# Shaping a nanobody against a Lacal_2735 family protein

The target is a Lacal_2735 family protein from Gammaproteobacteria.

Target sequence: MNHTHSGYVRIATITLLSVLSMFSFLKSNPTQKLKKQHSMLLEQAMQAQRRGDIRTYSRLTAEAEEIYTKIKNLSSE

Starting nanobody: QVQLQESGGGLVQPGGSLRLSCAASGDVFSIYDMGWYRQSPGKQRELVATISRDGRANHVYSVKGRFTISRENAKNAWYLQMNSLKPEDTGVYYCHALLSPRSLSWGQGTQVTVSS

Modelled complex:
Amino acid sequence: MNHTHSGYVRIATITLLSVLSMFSFLKSNPTQKLKKQHSMLLEQAMQAQRRGDIRTYSRLTAEAEEIYTKIKNLSSE
Amino acid sequence: QVQLQESGGGLVQPGGSLRLSCAASGDVFSIYDMGWYRQSPGKQRELVATISRDGRANHVYSVKGRFTISRENAKNAWYLQMNSLKPEDTGVYYCHALLSPRSLSWGQGTQVTVSS
Repeated sequence: MNHTHSGYVRIATITLLSVLSMFSFLKSNPTQKLKKQHSMLLEQAMQAQRRGDIRTYSRLTAEAEEIYTKIKNLSSE
Repeated sequence: QVQLQESGGGLVQPGGSLRLSCAASGDVFSIYDMGWYRQSPGKQRELVATISRDGRANHVYSVKGRFTISRENAKNAWYLQMNSLKPEDTGVYYCHALLSPRSLSWGQGTQVTVSS
């Protein structure tokens, strides 16, 4: 009895943990997408600065700030 | 994480000069680019100047020839020398760092008022 119940409990625990991990990932997906977009905008801003394109730098950093505000609002709620 | 502290703002007459300072602390080696932004009453925050870690500086047309961004590596400090100030330069000036990994850090702002 202990072998069978212990084996089933461990298998069920691992399966449940996997489902909870997937659910947690899906729940945070909108914030992760925004964080990726924010990082990409800043990378592009760095490239614009290096080529002296100050207008593109200004636009990209402003867009990054808008995304950051969305991330903060989602984290606060 | 990087903390930025501005100083050097104040009240000055048209034609006067100010030097803004930005001191960085924390993970200062993560700083790739520094910048100065300003926000005038009723306007959106706008870029003034940028400088890269290797010293490449860019200024917007409205301040070119009057403002100079610079850095002092030994003090982890950046400056904005502002000459020939005009009333339209009035606003809150923010120090800004673009970091690695890609994130932004802002100072709290320092008020510059150009008025007769």

The target site is mostly helical, with a loop at G52 and D53. It mixes hydrophobic residues (L42, M46, I54, Y57) with polar and charged ones (H38, Q49, R50, E65). Numbering runs sequentially along each chain, without an antibody scheme. All structures and binding outcomes here are computed rather than measured.

## Trial 1: T50→Y/L104→K

Problem: Is binding lost with T50→Y/L104→K, in the binder's CDR2 and CDR3 loops?

Solution: Yes, predicted binding declines. Originally, T50 hydrogen-bonds to target Q49, and L104 rests on target L42 and E65. The variant has no reliable pose, so neither swap can be singled out.

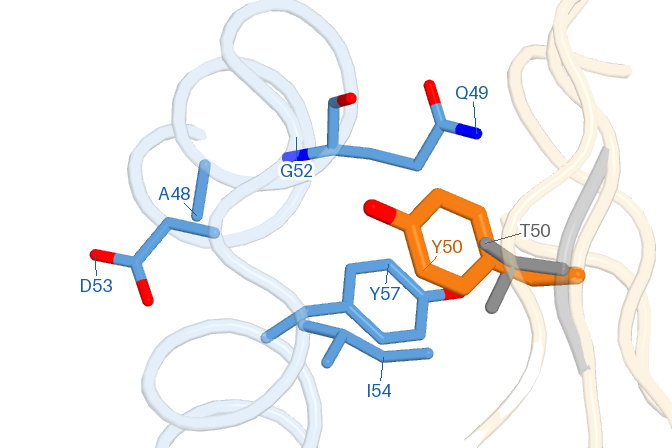
T50→Y overlaid on the earlier pose, with the old side chain gray, the new one orange and target residues, including Q49 and Y57, blue. Each close-up shows one of several predicted models, with close polar atoms joined by dashes; the description keeps to bonds found in a majority of the models.

## Trial 2: Y32→N/T50→Y

Problem: What is the verdict on Y32→N/T50→Y, in CDR1 and CDR2?

Solution: Detrimental, by prediction. The ring covering target M46 is removed, and no convincing pose emerges. Both variants with Y50 fare worse, hinting that it is too bulky beside target Q49, though it is never tested alone.

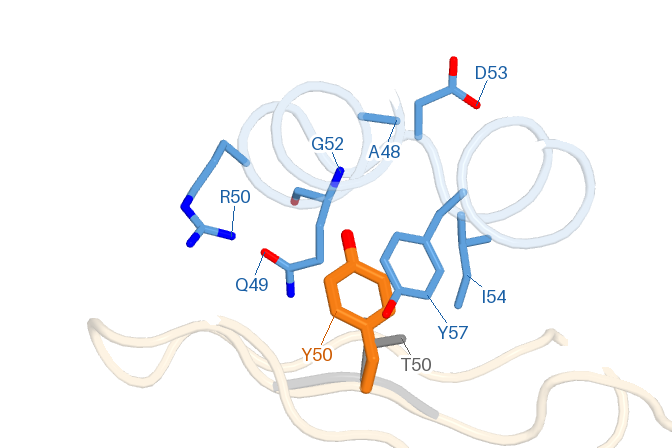
T50→Y overlaid on the earlier pose, near target Q49, R50 and Y57.

## Trial 3: D33→L/L98→N

Problem: What happens to binding with D33→L/L98→N, in CDR1 and CDR3?

Solution: It is expected to drop. The binder gives up D33's salt bridge to target R50 and L98's hydrophobic contact with target M46. Its placement becomes uncertain, and either loss could be responsible.

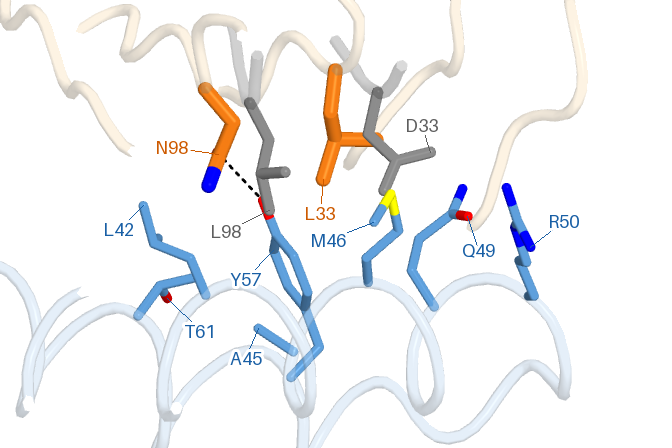
D33→L/L98→N near target M46, Q49 and R50.

## Trial 4: L98→Y

Problem: After L98→Y, does binding go down?

Solution: Yes, modelled binding goes down. A larger, hydroxyl-bearing ring replaces the leucine against target M46, leaving no dependable pose. Leucine's size and nonpolar character may suit this spot better.

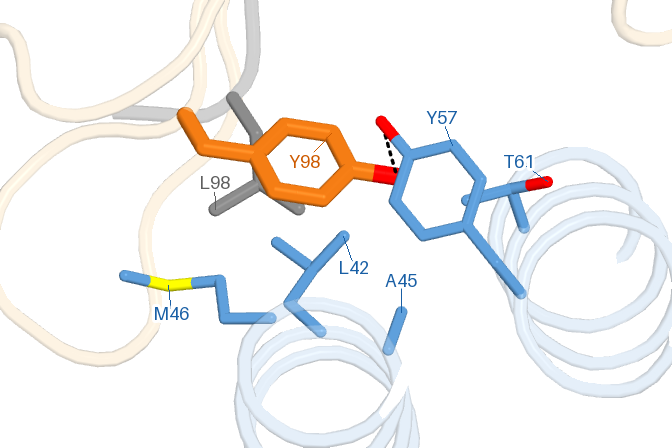
L98→Y near target L42, M46 and Y57.

## Trial 5: L104→M

Problem: What verdict would you give L104→M?

Solution: Favorable; predicted binding rises. Methionine keeps leucine's contacts with target L42 and E65 and also reaches A64, while binder L98 gains target Y57. The flexible, unbranched chain probably follows the helix surface better. This variant becomes the current lead.

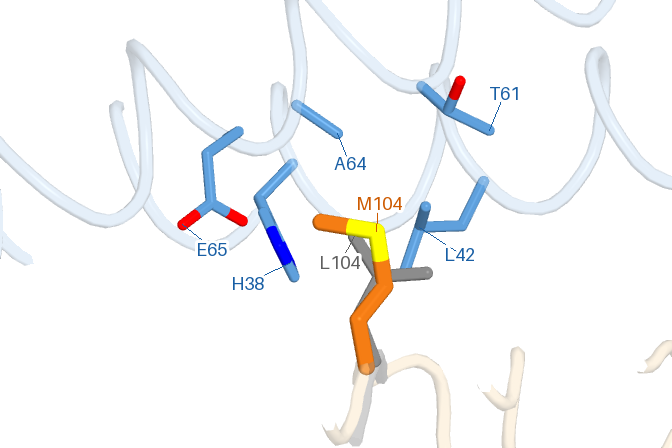
L104→M near target L42, A64 and E65.

## Trial 6: Y32→D

Problem: In which direction does Y32→D push binding?

Solution: Sharply downward, in the prediction. A short acid replaces the ring lying on target M46, and the binder cannot be placed with confidence. At this stage the interface may depend on that hydrophobic cover.

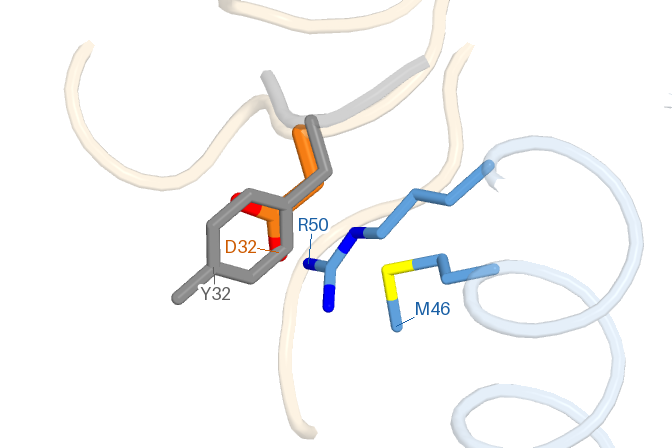
Y32→D near target M46 and R50.

## Trial 7: D33→I/R56→K

Problem: Is binding lost with D33→I/R56→K, in CDR1 and CDR2?

Solution: No, a gain is predicted, and both swaps join the current lead. I33 forfeits the salt bridge to target R50 but adds M46 and Y57 to its Q49 contact. K56 keeps the backbone hydrogen bond to target Q49, losing the bond to R50's backbone. Hydrophobic packing plausibly outweighs these losses, though neither swap is isolated.

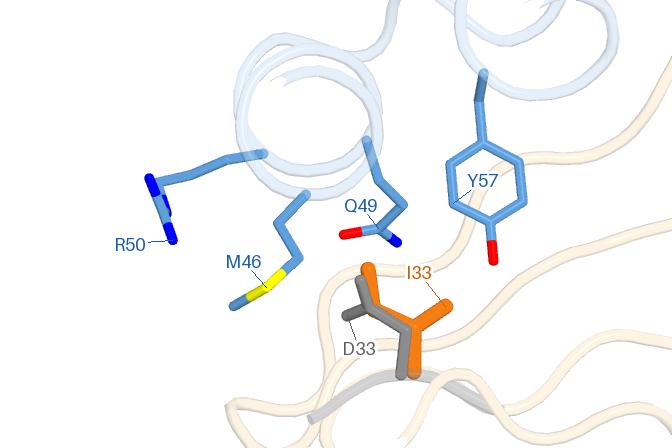
D33→I near target M46, Q49, R50 and Y57.

## Trial 8: Y32→D/N58→L

Problem: What is the verdict on Y32→D/N58→L, in CDR1 and CDR2?

Solution: Beneficial, as computed, and both are kept. Like tyrosine, D32 touches target M46. L58 trades a hydrogen bond to target Q49's backbone for packing against that residue, retaining G52 and I54. Binder K56 regains its bond to target R50's backbone.

Y32→D alone is very costly in trial 6, so context matters. Perhaps I33 now covers target M46, or L58 compensates.

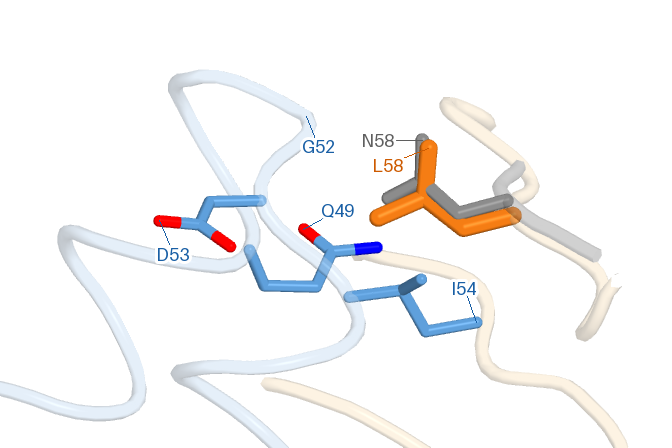
N58→L near target Q49, G52 and I54.

## Trial 9: I33→F/L98→I

Problem: What happens to binding in the I33→F/L98→I variant?

Solution: It is predicted to fall. F33 exchanges target Y57 for R50, while I98 adds target M46. Binder T50's hydrogen bond moves from target Q49 to Y57, and binder M104 loses target T61. Both swaps stay hydrophobic, suggesting that shape matters too.

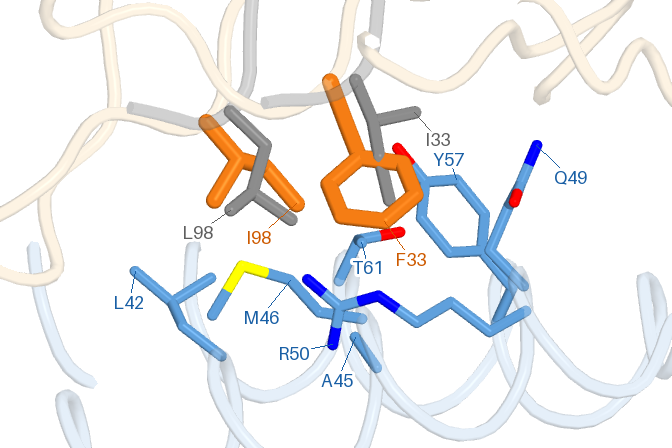
I33→F/L98→I near target M46, R50 and Y57.

## Trial 10: S52→F/L58→K

Problem: Does binding go down after S52→F/L58→K, both in CDR2?

Solution: Yes, computed binding drops steeply. S52 only grazes target Q49, whereas F52 presses on target R50. K58 keeps target I54 but loses Q49 and G52. The pose shifts, breaking hydrogen bonds from binder K56 to target Q49 and R50, and from binder Y37 to target T61.

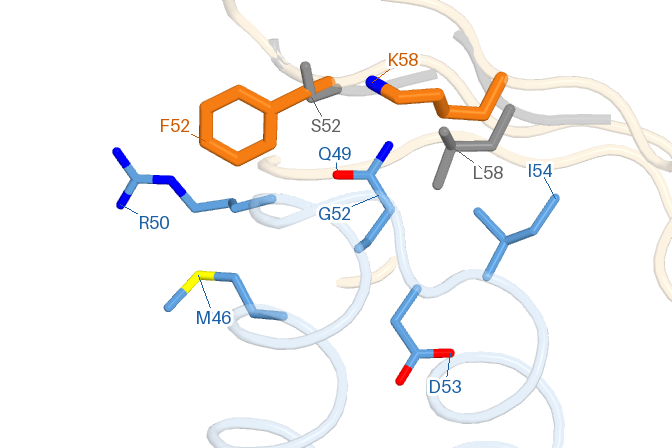
S52→F/L58→K near target Q49, R50 and I54.

## Trial 11: L58→D/R102→M

Problem: How would you judge L58→D/R102→M, in CDR2 and CDR3?

Solution: Unfavorable; predicted binding weakens. R102 only brushes target H38 and L42, while M102 lies against target S39, L42, E43 and M46. However, D58 loses target Q49 and G52, and K56 loses its bond to target R50's backbone. Charge may suit position 58 poorly, though either swap could contribute.

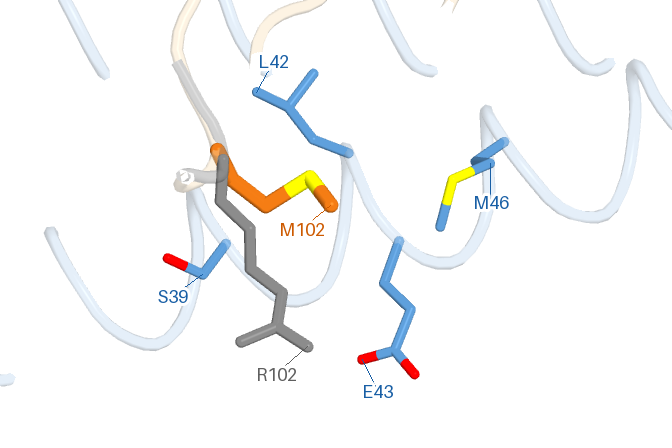
R102→M near target S39, L42, E43 and M46.

## Trial 12: R102→I

Problem: Which way does R102→I push binding?

Solution: Downward, as modelled. Isoleucine meets target S39, L42, E43 and M46, where arginine makes little contact, while binder M104 loses target T61. The contacts do not clearly explain the decline; added packing is no guarantee of improvement.

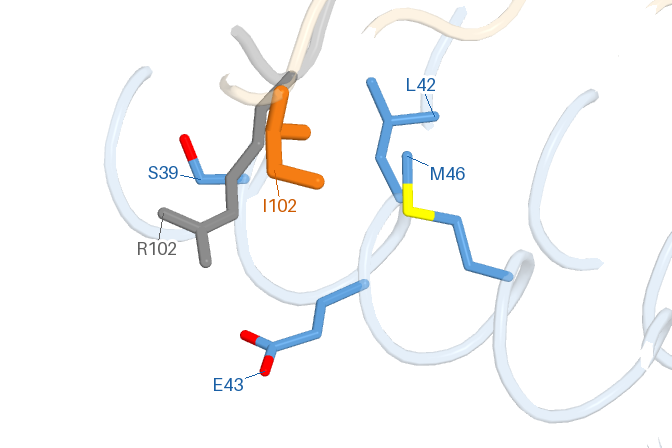
R102→I near target S39, L42, E43 and M46.

## Trial 13: I51→N/L98→F

Problem: Is binding lost with I51→N/L98→F, in CDR2 and CDR3?

Solution: Yes, a large loss is predicted. Binder position 51 skims target Q49 either way. F98 adds target A45 and M46, while M104 loses target T61. These modest changes leave the drop unexplained. The ring may fit poorly, or asparagine may unsettle the nanobody's own packing.

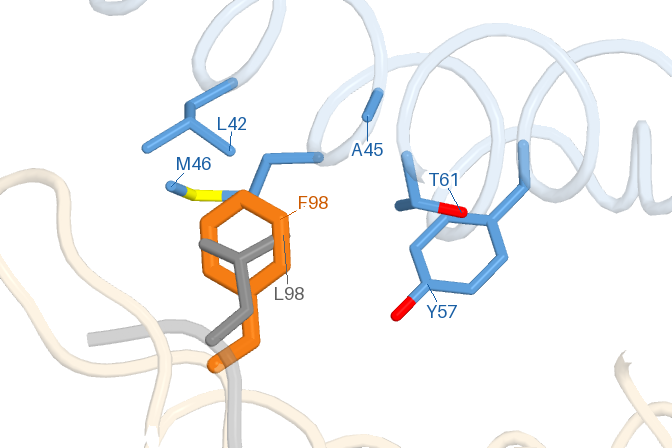
L98→F near target L42, A45, M46 and Y57.

## Trial 14: S52→W/L58→Y

Problem: What is the verdict on S52→W/L58→Y?

Solution: Strongly detrimental, by prediction. Y58 retains leucine's partners, but W52 leans on target R50 and the binder moves. K56 loses its backbone bond to target Q49, and framework Y37 and L47 lose target T61 and I54, respectively. As in trial 10, bulk at position 52 is the suspect.

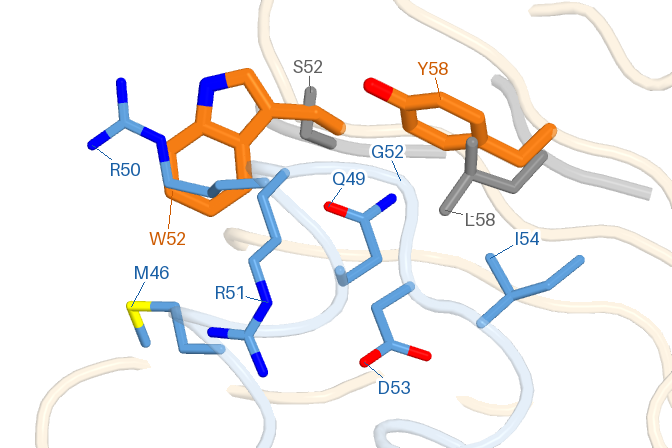
S52→W/L58→Y near target Q49, R50 and I54.

## Trial 15: D54→E/S103→G

Problem: What happens to binding with D54→E/S103→G, in CDR2 and CDR3?

Solution: It is expected to rise, and both swaps enter the current lead. D54 has no stable partner, but the longer E54 forms a salt bridge with target R50, as binder D32 now does too. S103 hardly meets the target, whereas G103's backbone hydrogen-bonds to target H38, perhaps helped by glycine's flexibility.

Together these gains apparently outweigh lost framework contacts, including Y37's bond to target T61, and binder R102's approach to the similarly charged target K35.

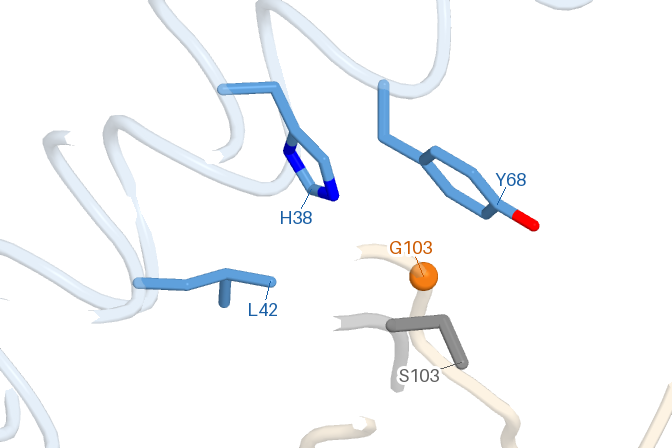
S103→G near target H38, L42 and Y68.

## Trial 16: K56→R/G103→V

Problem: After K56→R/G103→V, does binding go down?

Solution: Yes, modelled binding falls. R56 makes the same contacts as lysine. V103 loses the backbone bond to target H38, and binder P101 loses its own to target S39. This points toward valine disturbing CDR3, without isolating it.

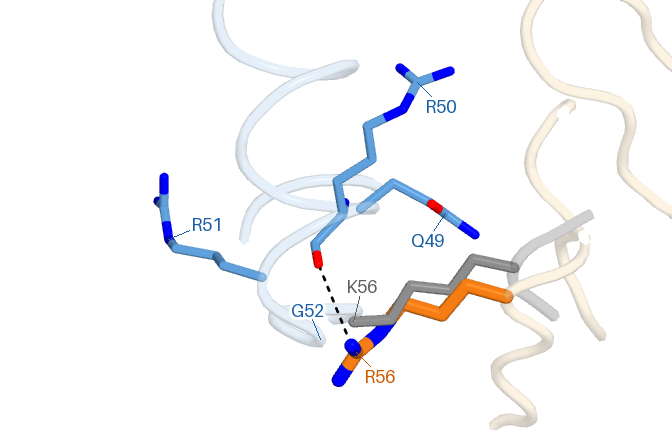
K56→R near target Q49 and R50.

## Trial 17: S52→D/P101→H

Problem: What verdict would you give S52→D/P101→H, in CDR2 and CDR3?

Solution: Very unfavorable; predicted binding plunges. D52 loses serine's contact with target R50, and H101 loses proline's backbone bond to target S39. The salt bridges from binder D32 and E54 also vanish. Another acid may repel its neighbors, or removing proline may loosen CDR3.

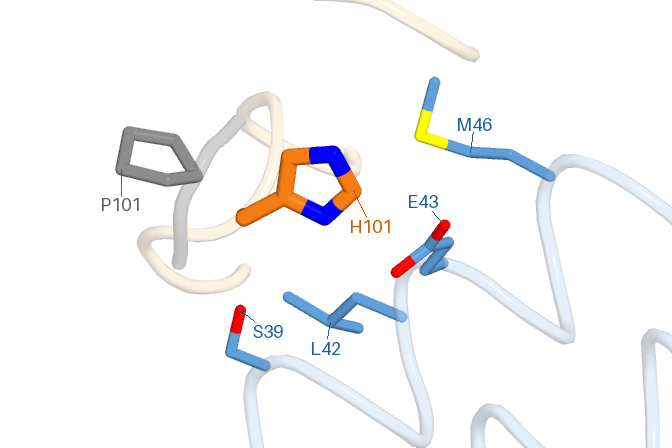
P101→H near target S39, L42 and E43.

## What this target wants

The best design comes from trial 15 and carries Y32→D/D33→I/D54→E/R56→K/N58→L/S103→G/L104→M. It is predicted to bind far better than the start, with a confidently modelled interface.

Final sequence: QVQLQESGGGLVQPGGSLRLSCAASGDVFSIDIMGWYRQSPGKQRELVATISREGKALHVYSVKGRFTISRENAKNAWYLQMNSLKPEDTGVYYCHALLSPRGMSWGQGTQVTVSS

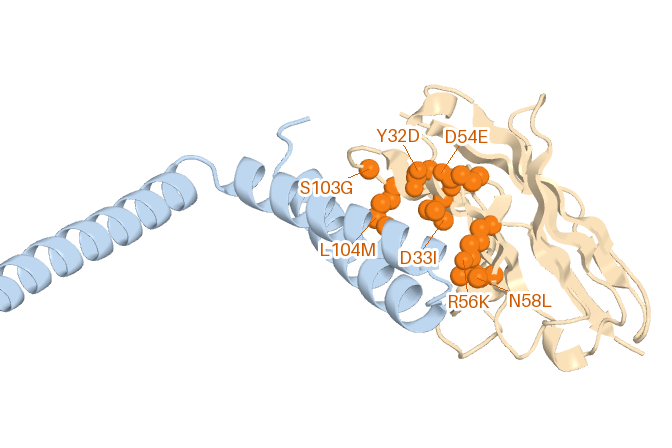
The final complex, with the target pale blue, the binder pale orange and changed side chains as orange spheres.

The predictions favor nonaromatic hydrophobic side chains at the binder's main packing positions: I33 and L98 over target M46 and Y57, L58 beside target G52 and I54, and flexible M104 among target L42, A64 and Y68. Framework L47 adds packing on target I54, and W106 hydrogen-bonds to target E65.

Around target Q49 and R50, they favor acids at binder positions 32 and 54, given the accompanying swaps, along with K56's hydrogen bonds and small, neutral T50 and S52. In CDR3, P101 and G103 supply backbone bonds to target S39 and H38.

They argue against aromatic rings at binder positions 33, 50, 52 and 98, charge at 52 or 58, and hydrophobic replacements at 102. Most of these lessons come from paired swaps, so each needs rechecking when its neighbors change.